Side-chain preferences of an antibody Fv against a YCII-related protein

The target was a YCII-related domain-containing protein from Actinomycetes, with the sequence: MQFALLYYYDPAVAGPTKEELLDWLAFDGAVRKAGAFVHEAGFHSASRARTVRVRDGKPATEQGGATGAPVLAGYYVIDVDTIEAAEGWAARIPTARYGAVEVRPIVQYDA

The starting antibody Fv, numbered sequentially along its heavy (H:) and light (L:) chains, was: VH: EVQLVQSGAEVKKPGSSVKVSCKASGGSISGYAVSWVRQAPGQGLEWMGVILAAVNYINYAQKFQGRVTITADESTSTAYMELSSLRSEDTAVYYCARANDFKREYSGFAYWGQGTLVTVSS VL: NFMLTQPHSVSESPGKTVTISCTRSSGNIDYNYVQWYQQRPGSAPTTVIYDNSKRPSGVPDRFSGSIDSSSNSASLTISGLKTEDEADYYCQSADYDAEAGVFGGGTKLTVL

Backbone model:
Amino acid sequence: MQFALLYYYDPAVAGPTKEELLDWLAFDGAVRKAGAFVHEAGFHSASRARTVRVRDGKPATEQGGATGAPVLAGYYVIDVDTIEAAEGWAARIPTARYGAVEVRPIVQYDA
Amino acid sequence: EVQLVQSGAEVKKPGSSVKVSCKASGGSISGYAVSWVRQAPGQGLEWMGVILAAVNYINYAQKFQGRVTITADESTSTAYMELSSLRSEDTAVYYCARANDFKREYSGFAYWGQGTLVTVSS
Amino acid sequence: NFMLTQPHSVSESPGKTVTISCTRSSGNIDYNYVQWYQQRPGSAPTTVIYDNSKRPSGVPDRFSGSIDSSSNSASLTISGLKTEDEADYYCQSADYDAEAGVFGGGTKLTVL
């Protein structure tokens, strides 16, 4: 079963320490070694984002992300048996201690 | 644009050591994995090892363990590879390569150096 | 520890399509991204595919990468072959158990 792990950080908190970078390396290696890894992407700063809305048939583009803090920083897609297993992985993502990790089951077709 | 510029070609005697440099311009090596890859004449690419300088992480391919030392100087954006106890079969072009994400520790190279020919002969 | 196996050579005519395979010997190819590098004679490698199927900026869209989970393999496909595509091609993936990068043996592409 596939789950998205959407990780968020608080932009008011100073950037990652060397210890947090080591924890990221450990998490990334562990999820791949366990065979749970499917996909991931890290995003650039939300200041480089564009938000597009269409109102009354008119598109408008604004600088920045669609929401403020906490800021979506990236995601993993993992393949594990249960949401509880996915929550276990989510708790190991370093930003879980300072921001949040949102666990979302991914829609799949039955084969 | 990031460029990786390596030191020039070297001719070495068996039993000596060589140290190859790899300087990043237009970017940094901090927070990115830098790998060293070699290619003997007419042969394929062979991964030698990696450094992630920001977290002081270093690892070597088992074949080179004990002979290779990879270091970095973040202040000059330069990585180094030193290979000791050189043999004729160490004659190769040595490349540095940098990932574009710290979570690409061993592969996913976005940038390659131009290569450094090391010839080991008597 | 795993190996990546590529055919030693492939050839095809200009304008045609070629596919180069990269088969993983053990473990699941889906666990780690596959990269493809092009190396022309006398030159450093350059990246033509990363993260299974993505093209770096400036790489023509006639280069594509794919994964076949059932055969435990990756493929580089080059359509509309040009003589400038004649090169050696290497696949690569990470081995997180060995903490190392793994290259395939390389494939010499000849455009006849």

Every structure and every effect on binding described here came from computation, and none was measured in an experiment.

The first design carried L:Y96N and was predicted to bind more weakly than the starting Fv, which served as the reference until a better design replaced it. In CDR-L3, L:Y96 had rested against G29 and R32 of a target helix and formed a hydrogen bond with R32. The variant could not be placed reliably on the target, but asparagine was probably too small to cover the same surface.

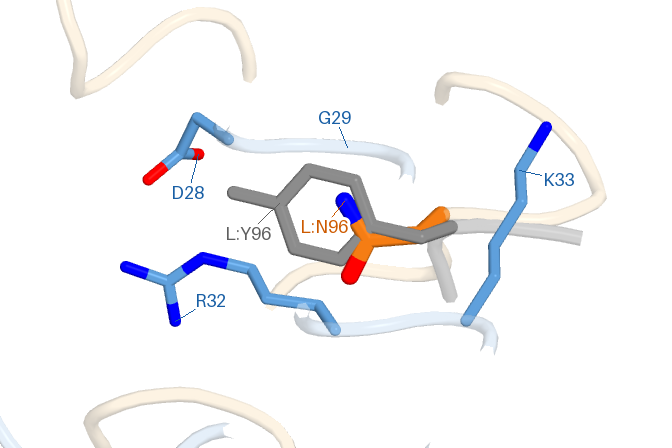
L:Y96N beside target D28, G29, R32 and K33, with the old side chain in gray, the new one in orange and the target residues in blue. The close-ups each come from a single predicted structure, whose polar contacts are dashed; the text goes by what most predictions agree on, which may be fewer bonds.

With H:F102L, in CDR-H3, the Fv was predicted to bind worse than the reference. The phenylalanine had lain against the hydrophobic target residues L21 and W24. Leucine kept the nonpolar character but lacked the broad aromatic face, which may have mattered in this background, although the modelled complex was too uncertain to show it.

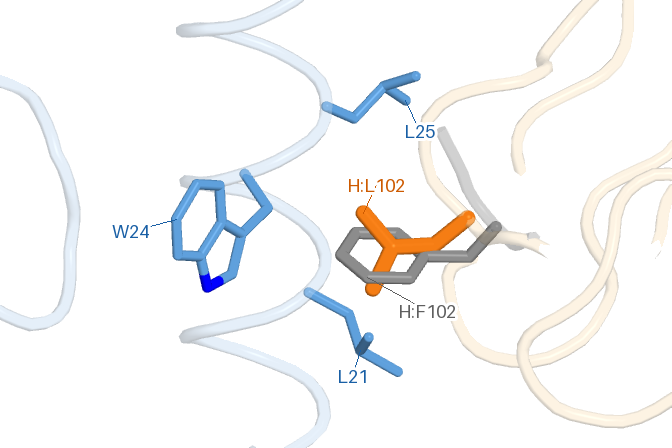
H:F102L with target L21, W24 and L25.

The adjacent mutation H:K103Y gave a design predicted to bind far more weakly. The lysine had formed a salt bridge with target E40, donated a hydrogen bond to Y7 and leaned on D28. No dependable binding geometry emerged for the tyrosine variant. Removing a positive charge from between two acidic residues was a likely cause of the loss.

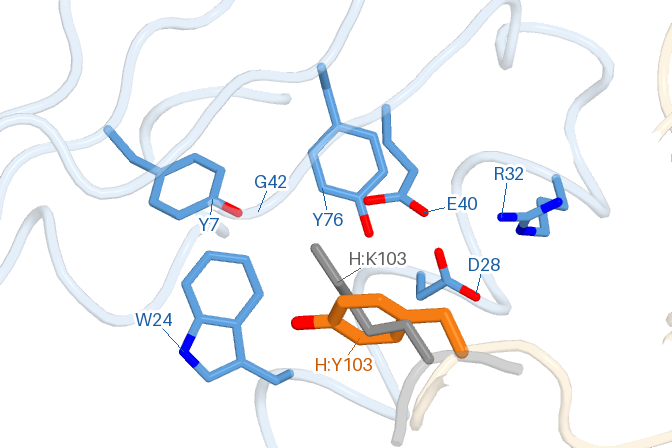
H:K103Y among target Y7, W24, D28, E40 and Y76.

The design with H:A54V, in CDR-H2, was predicted to bind more tightly and became the reference. The alanine had made a backbone hydrogen bond to target K18, whereas the valine packed against target L21. Elsewhere, H:K103 exchanged its hydrogen bond to target Y7 for one to Y76. The gain plausibly came from the branched side chain covering more of the hydrophobic face of the helix.

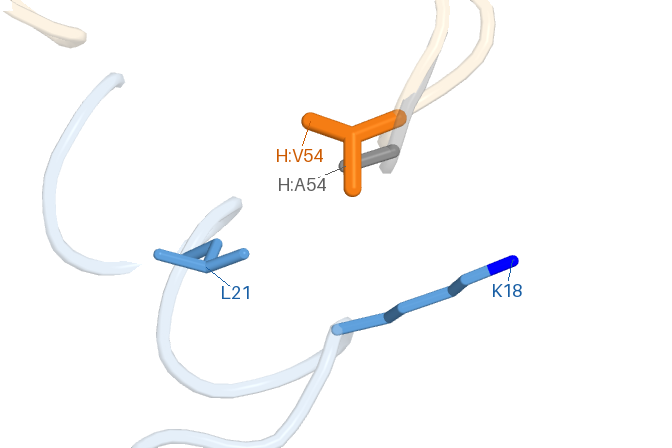
H:A54V next to target K18 and L21.

H:R104G, H:G108P, L:Y33G and L:E99L were then introduced together, and the Fv was predicted to bind far worse. H:R104 had formed a salt bridge with target E40, while L:Y33, in CDR-L1, had contacted target F37 and made hydrogen bonds to H39 and the backbone of E40. Neither H:G108 nor L:E99 had touched the target consistently. The variant had no trustworthy placement. The new glycines stripped away side chains that had held the target strand, and proline may have reshaped CDR-H3, but these effects could not be separated.

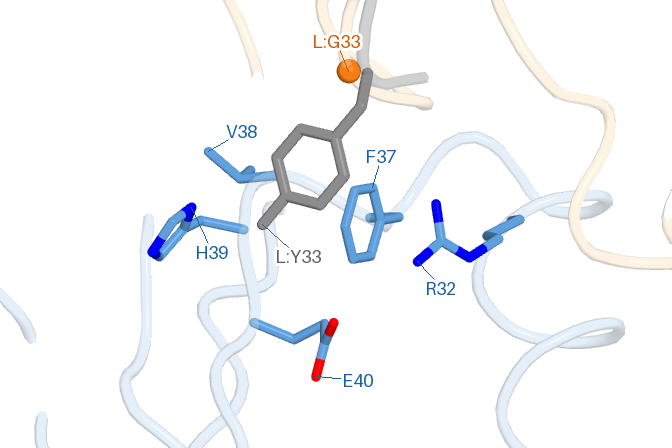
L:Y33G, overlaid on the reference pose, near target F37, H39 and E40.

A design combining H:V34I, H:R104H, L:Y33G and L:Y96I was predicted to bind much more weakly than the reference. H:V34, in CDR-H1, had made no lasting contact, but H:R104 and L:Y33 had engaged the target around E40, and L:Y96 had packed against and hydrogen-bonded to target R32. The new contacts could not be established. Histidine, being shorter than arginine and mostly neutral, was unlikely to preserve the salt bridge, though no single mutation could be blamed.

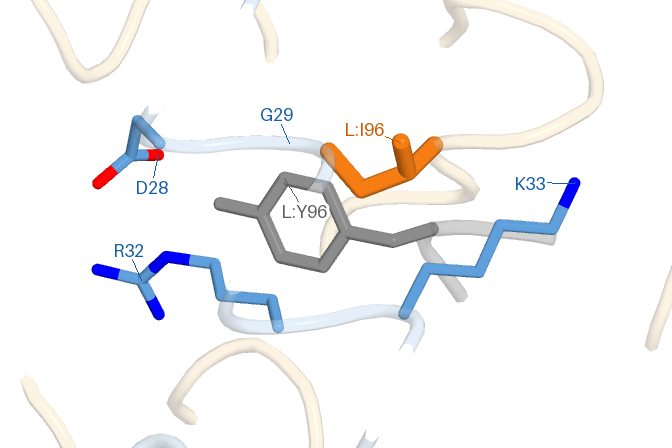
L:Y96I alongside target D28, G29, R32 and K33.

H:R104N, made alone, yielded an Fv predicted to bind worse. The arginine had paired with target E40 while lying close to the like charge of target R32, and the asparagine found no stable partner. L:D97 gained contact with target K33, and H:E105 lost contact with target L25. The salt bridge thus appeared to be worth more than relief from any repulsion by R32.

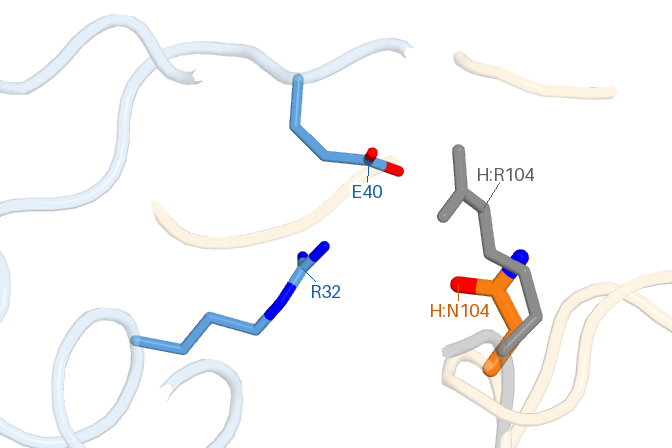
H:R104N with target R32 and E40.

With L:Y31R, in CDR-L1, the design was predicted to bind far more tightly. The tyrosine had rested on target G35 and F37 and hydrogen-bonded to D79. The arginine instead lay against V38 and D79 and formed a salt bridge with the latter. H:Y57 and L:D97 also gained contacts with target L25 and K33, respectively, while H:E105 lost its contact with L25. Replacing a neutral hydrogen bond with a charge pair was the likeliest source of the gain. This design, carrying H:A54V and L:Y31R, became the reference.

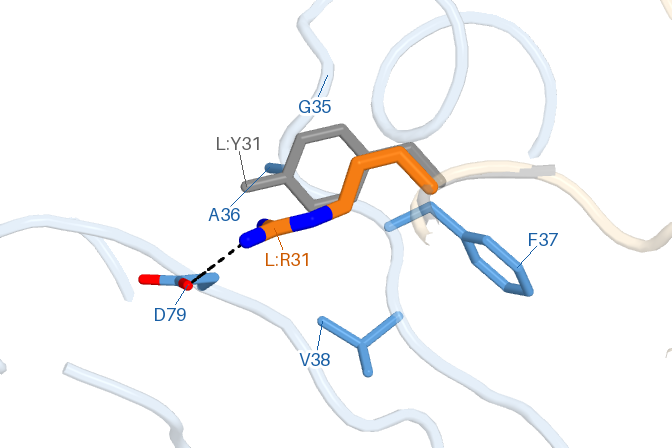
L:Y31R near target G35, F37, V38 and D79.

H:K103Y was made again in this background, and the result was predicted to bind more weakly. This time the tyrosine could be placed, and it lay against target W24 and D28. The lysine had also touched D28, but its salt bridge to E40 and hydrogen bond to Y76 were gone. Added aromatic packing apparently did not compensate for those polar interactions.

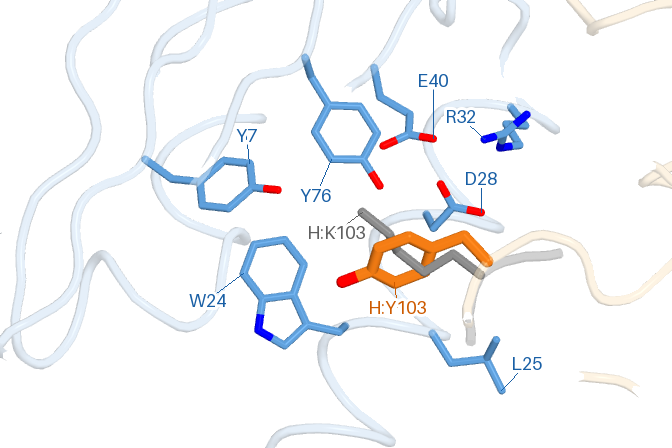
H:K103Y surrounded by target W24, D28, E40 and Y76.

The L:Y96W design was predicted to bind worse than the reference. Tryptophan covered target G29, R32 and K33, just as tyrosine had. Its neighbour L:D97 lost contact with K33, however, while H:E105 regained target L25. The larger ring may have disturbed the fit of CDR-L3, but the contacts offered no clear explanation.

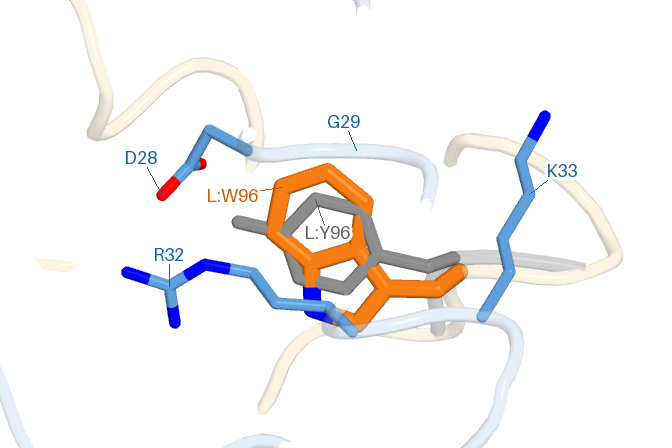
L:Y96W beside target D28, G29, R32 and K33.

When H:D101Y, H:E105Y, L:N32F and L:Y96L were combined, the Fv was predicted to bind far more weakly. H:D101 and H:E105 had sat near the like charges of target E40 and D28, respectively. L:N32 had only grazed target R32 and F37, and L:Y96 had covered G29, R32 and K33. The complex could not be modelled with confidence. Any benefit from removing the acids was presumably outweighed by the added aromatic bulk, the loss of the L:Y96 ring, or both.

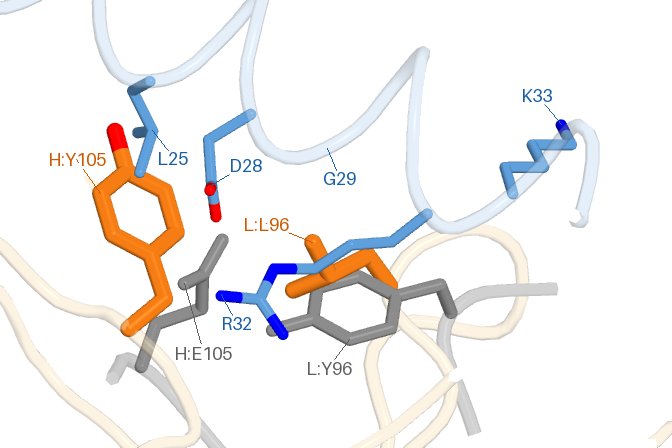
L:Y96L and H:E105Y, overlaid on the reference pose, with target L25, D28, G29, R32 and K33.

L:R31N produced a design predicted to bind worse. Whereas arginine had reached target V38 and formed the salt bridge with D79, the shorter, neutral asparagine touched only G35. Together with the earlier comparison against tyrosine, this suggested that the position benefited from both reach and positive charge.

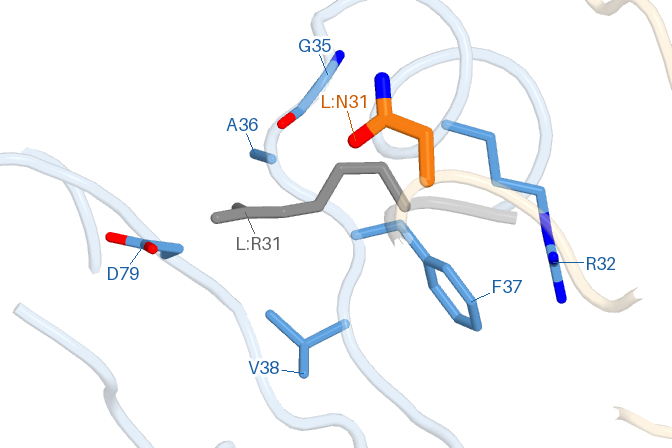
L:R31N with target G35, V38 and D79.

The design carrying H:L52I, H:F102L, H:K103R and L:S53V was predicted to bind better, and all four mutations passed into the reference. In CDR-H2, H:I52 retained the contact with target L25. H:L102 stayed on target L21 but gave up the contact that phenylalanine had made with L25. H:R103 preserved the lysine's interactions with target D28, E40 and Y76. In CDR-L2, neither L:S53 nor L:V53 engaged the target steadily, and L:D51 now lay near the like charge of target E40. These contacts did not explain the gain, and no one mutation could be credited. Since H:F102L had been unfavourable alone in the starting Fv, its cost was either offset here or dependent on the background.

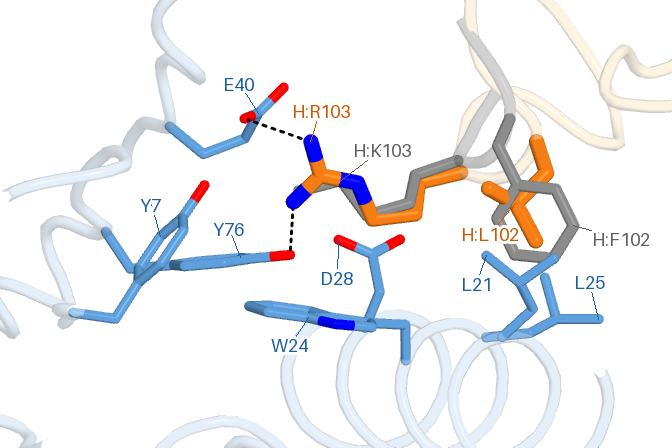
H:K103R and H:F102L among target L21, L25, D28, E40 and Y76.

With H:L102W, the Fv was predicted to bind more weakly than the new reference. Tryptophan settled against target W24 and L25 rather than on L21, where leucine had been. H:V54 also lost its contact with L21, while H:E105 gained one with L25. Phenylalanine and leucine had both been able to reach L21, so covering that residue may have mattered more than side-chain size.

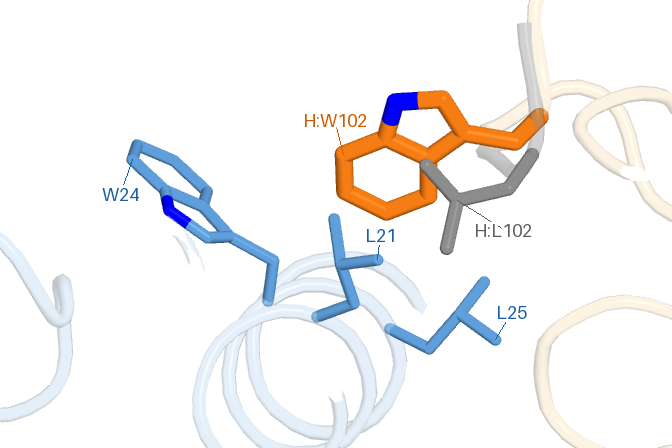
H:L102W next to target L21, W24 and L25.

The L:D97I design was predicted to bind about as well as the reference, and the mutation was not retained. In CDR-L3, the aspartate had rested against target K33, without the salt bridge seen in the starting Fv, and isoleucine only brushed that lysine. The contact therefore seemed to contribute little in this background.

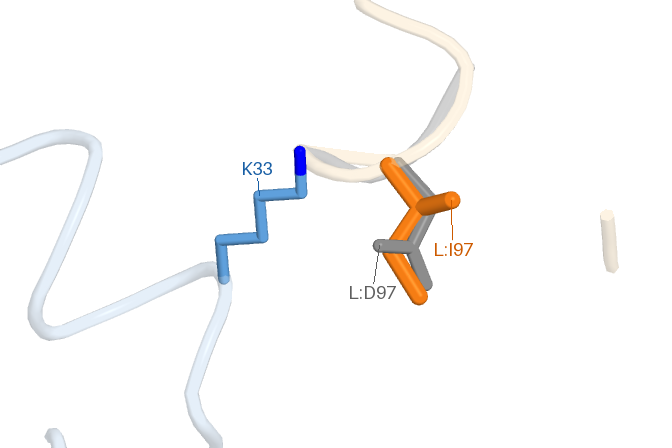
L:D97I beside target K33.

The best design overall carried H:L52I, H:A54V, H:F102L, H:K103R, L:Y31R and L:S53V. It was predicted to bind far more tightly than the starting Fv, through a confidently modelled interface, and its sequence was: VH: EVQLVQSGAEVKKPGSSVKVSCKASGGSISGYAVSWVRQAPGQGLEWMGVIIAVVNYINYAQKFQGRVTITADESTSTAYMELSSLRSEDTAVYYCARANDLRREYSGFAYWGQGTLVTVSS VL: NFMLTQPHSVSESPGKTVTISCTRSSGNIDRNYVQWYQQRPGSAPTTVIYDNVKRPSGVPDRFSGSIDSSSNSASLTISGLKTEDEADYYCQSADYDAEAGVFGGGTKLTVL

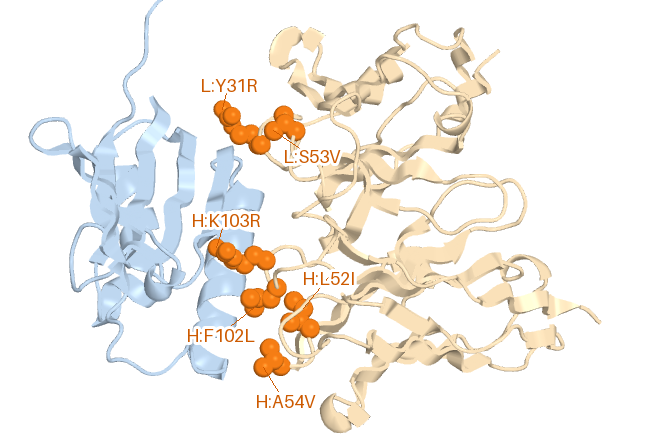
The whole final complex, with the target in pale blue, the Fv in pale orange and the side chains that differ from the start as orange spheres.

Taken together, the predictions favoured long, positively charged side chains facing the target's acids: arginine at L:31 for D79, lysine or arginine at H:103 between D28 and E40, and arginine at H:104 for E40. The target's helical patch of L21, L22 and L25 was covered by the largely hydrophobic H:I52, H:V54, H:V55, H:Y57 and H:L102, with valine preferred over alanine at H:54. Tyrosine was the best residue tried at L:96, against target G29, R32 and K33. L:Y33 held target F37, H39 and E40, although it was only ever replaced alongside other mutations, and L:97 tolerated the loss of its charge. The predictions disfavoured neutral replacements at the three basic positions, tryptophan at H:102 or L:96, asparagine at L:96, and combinations that changed the chemistry of several contact residues at once.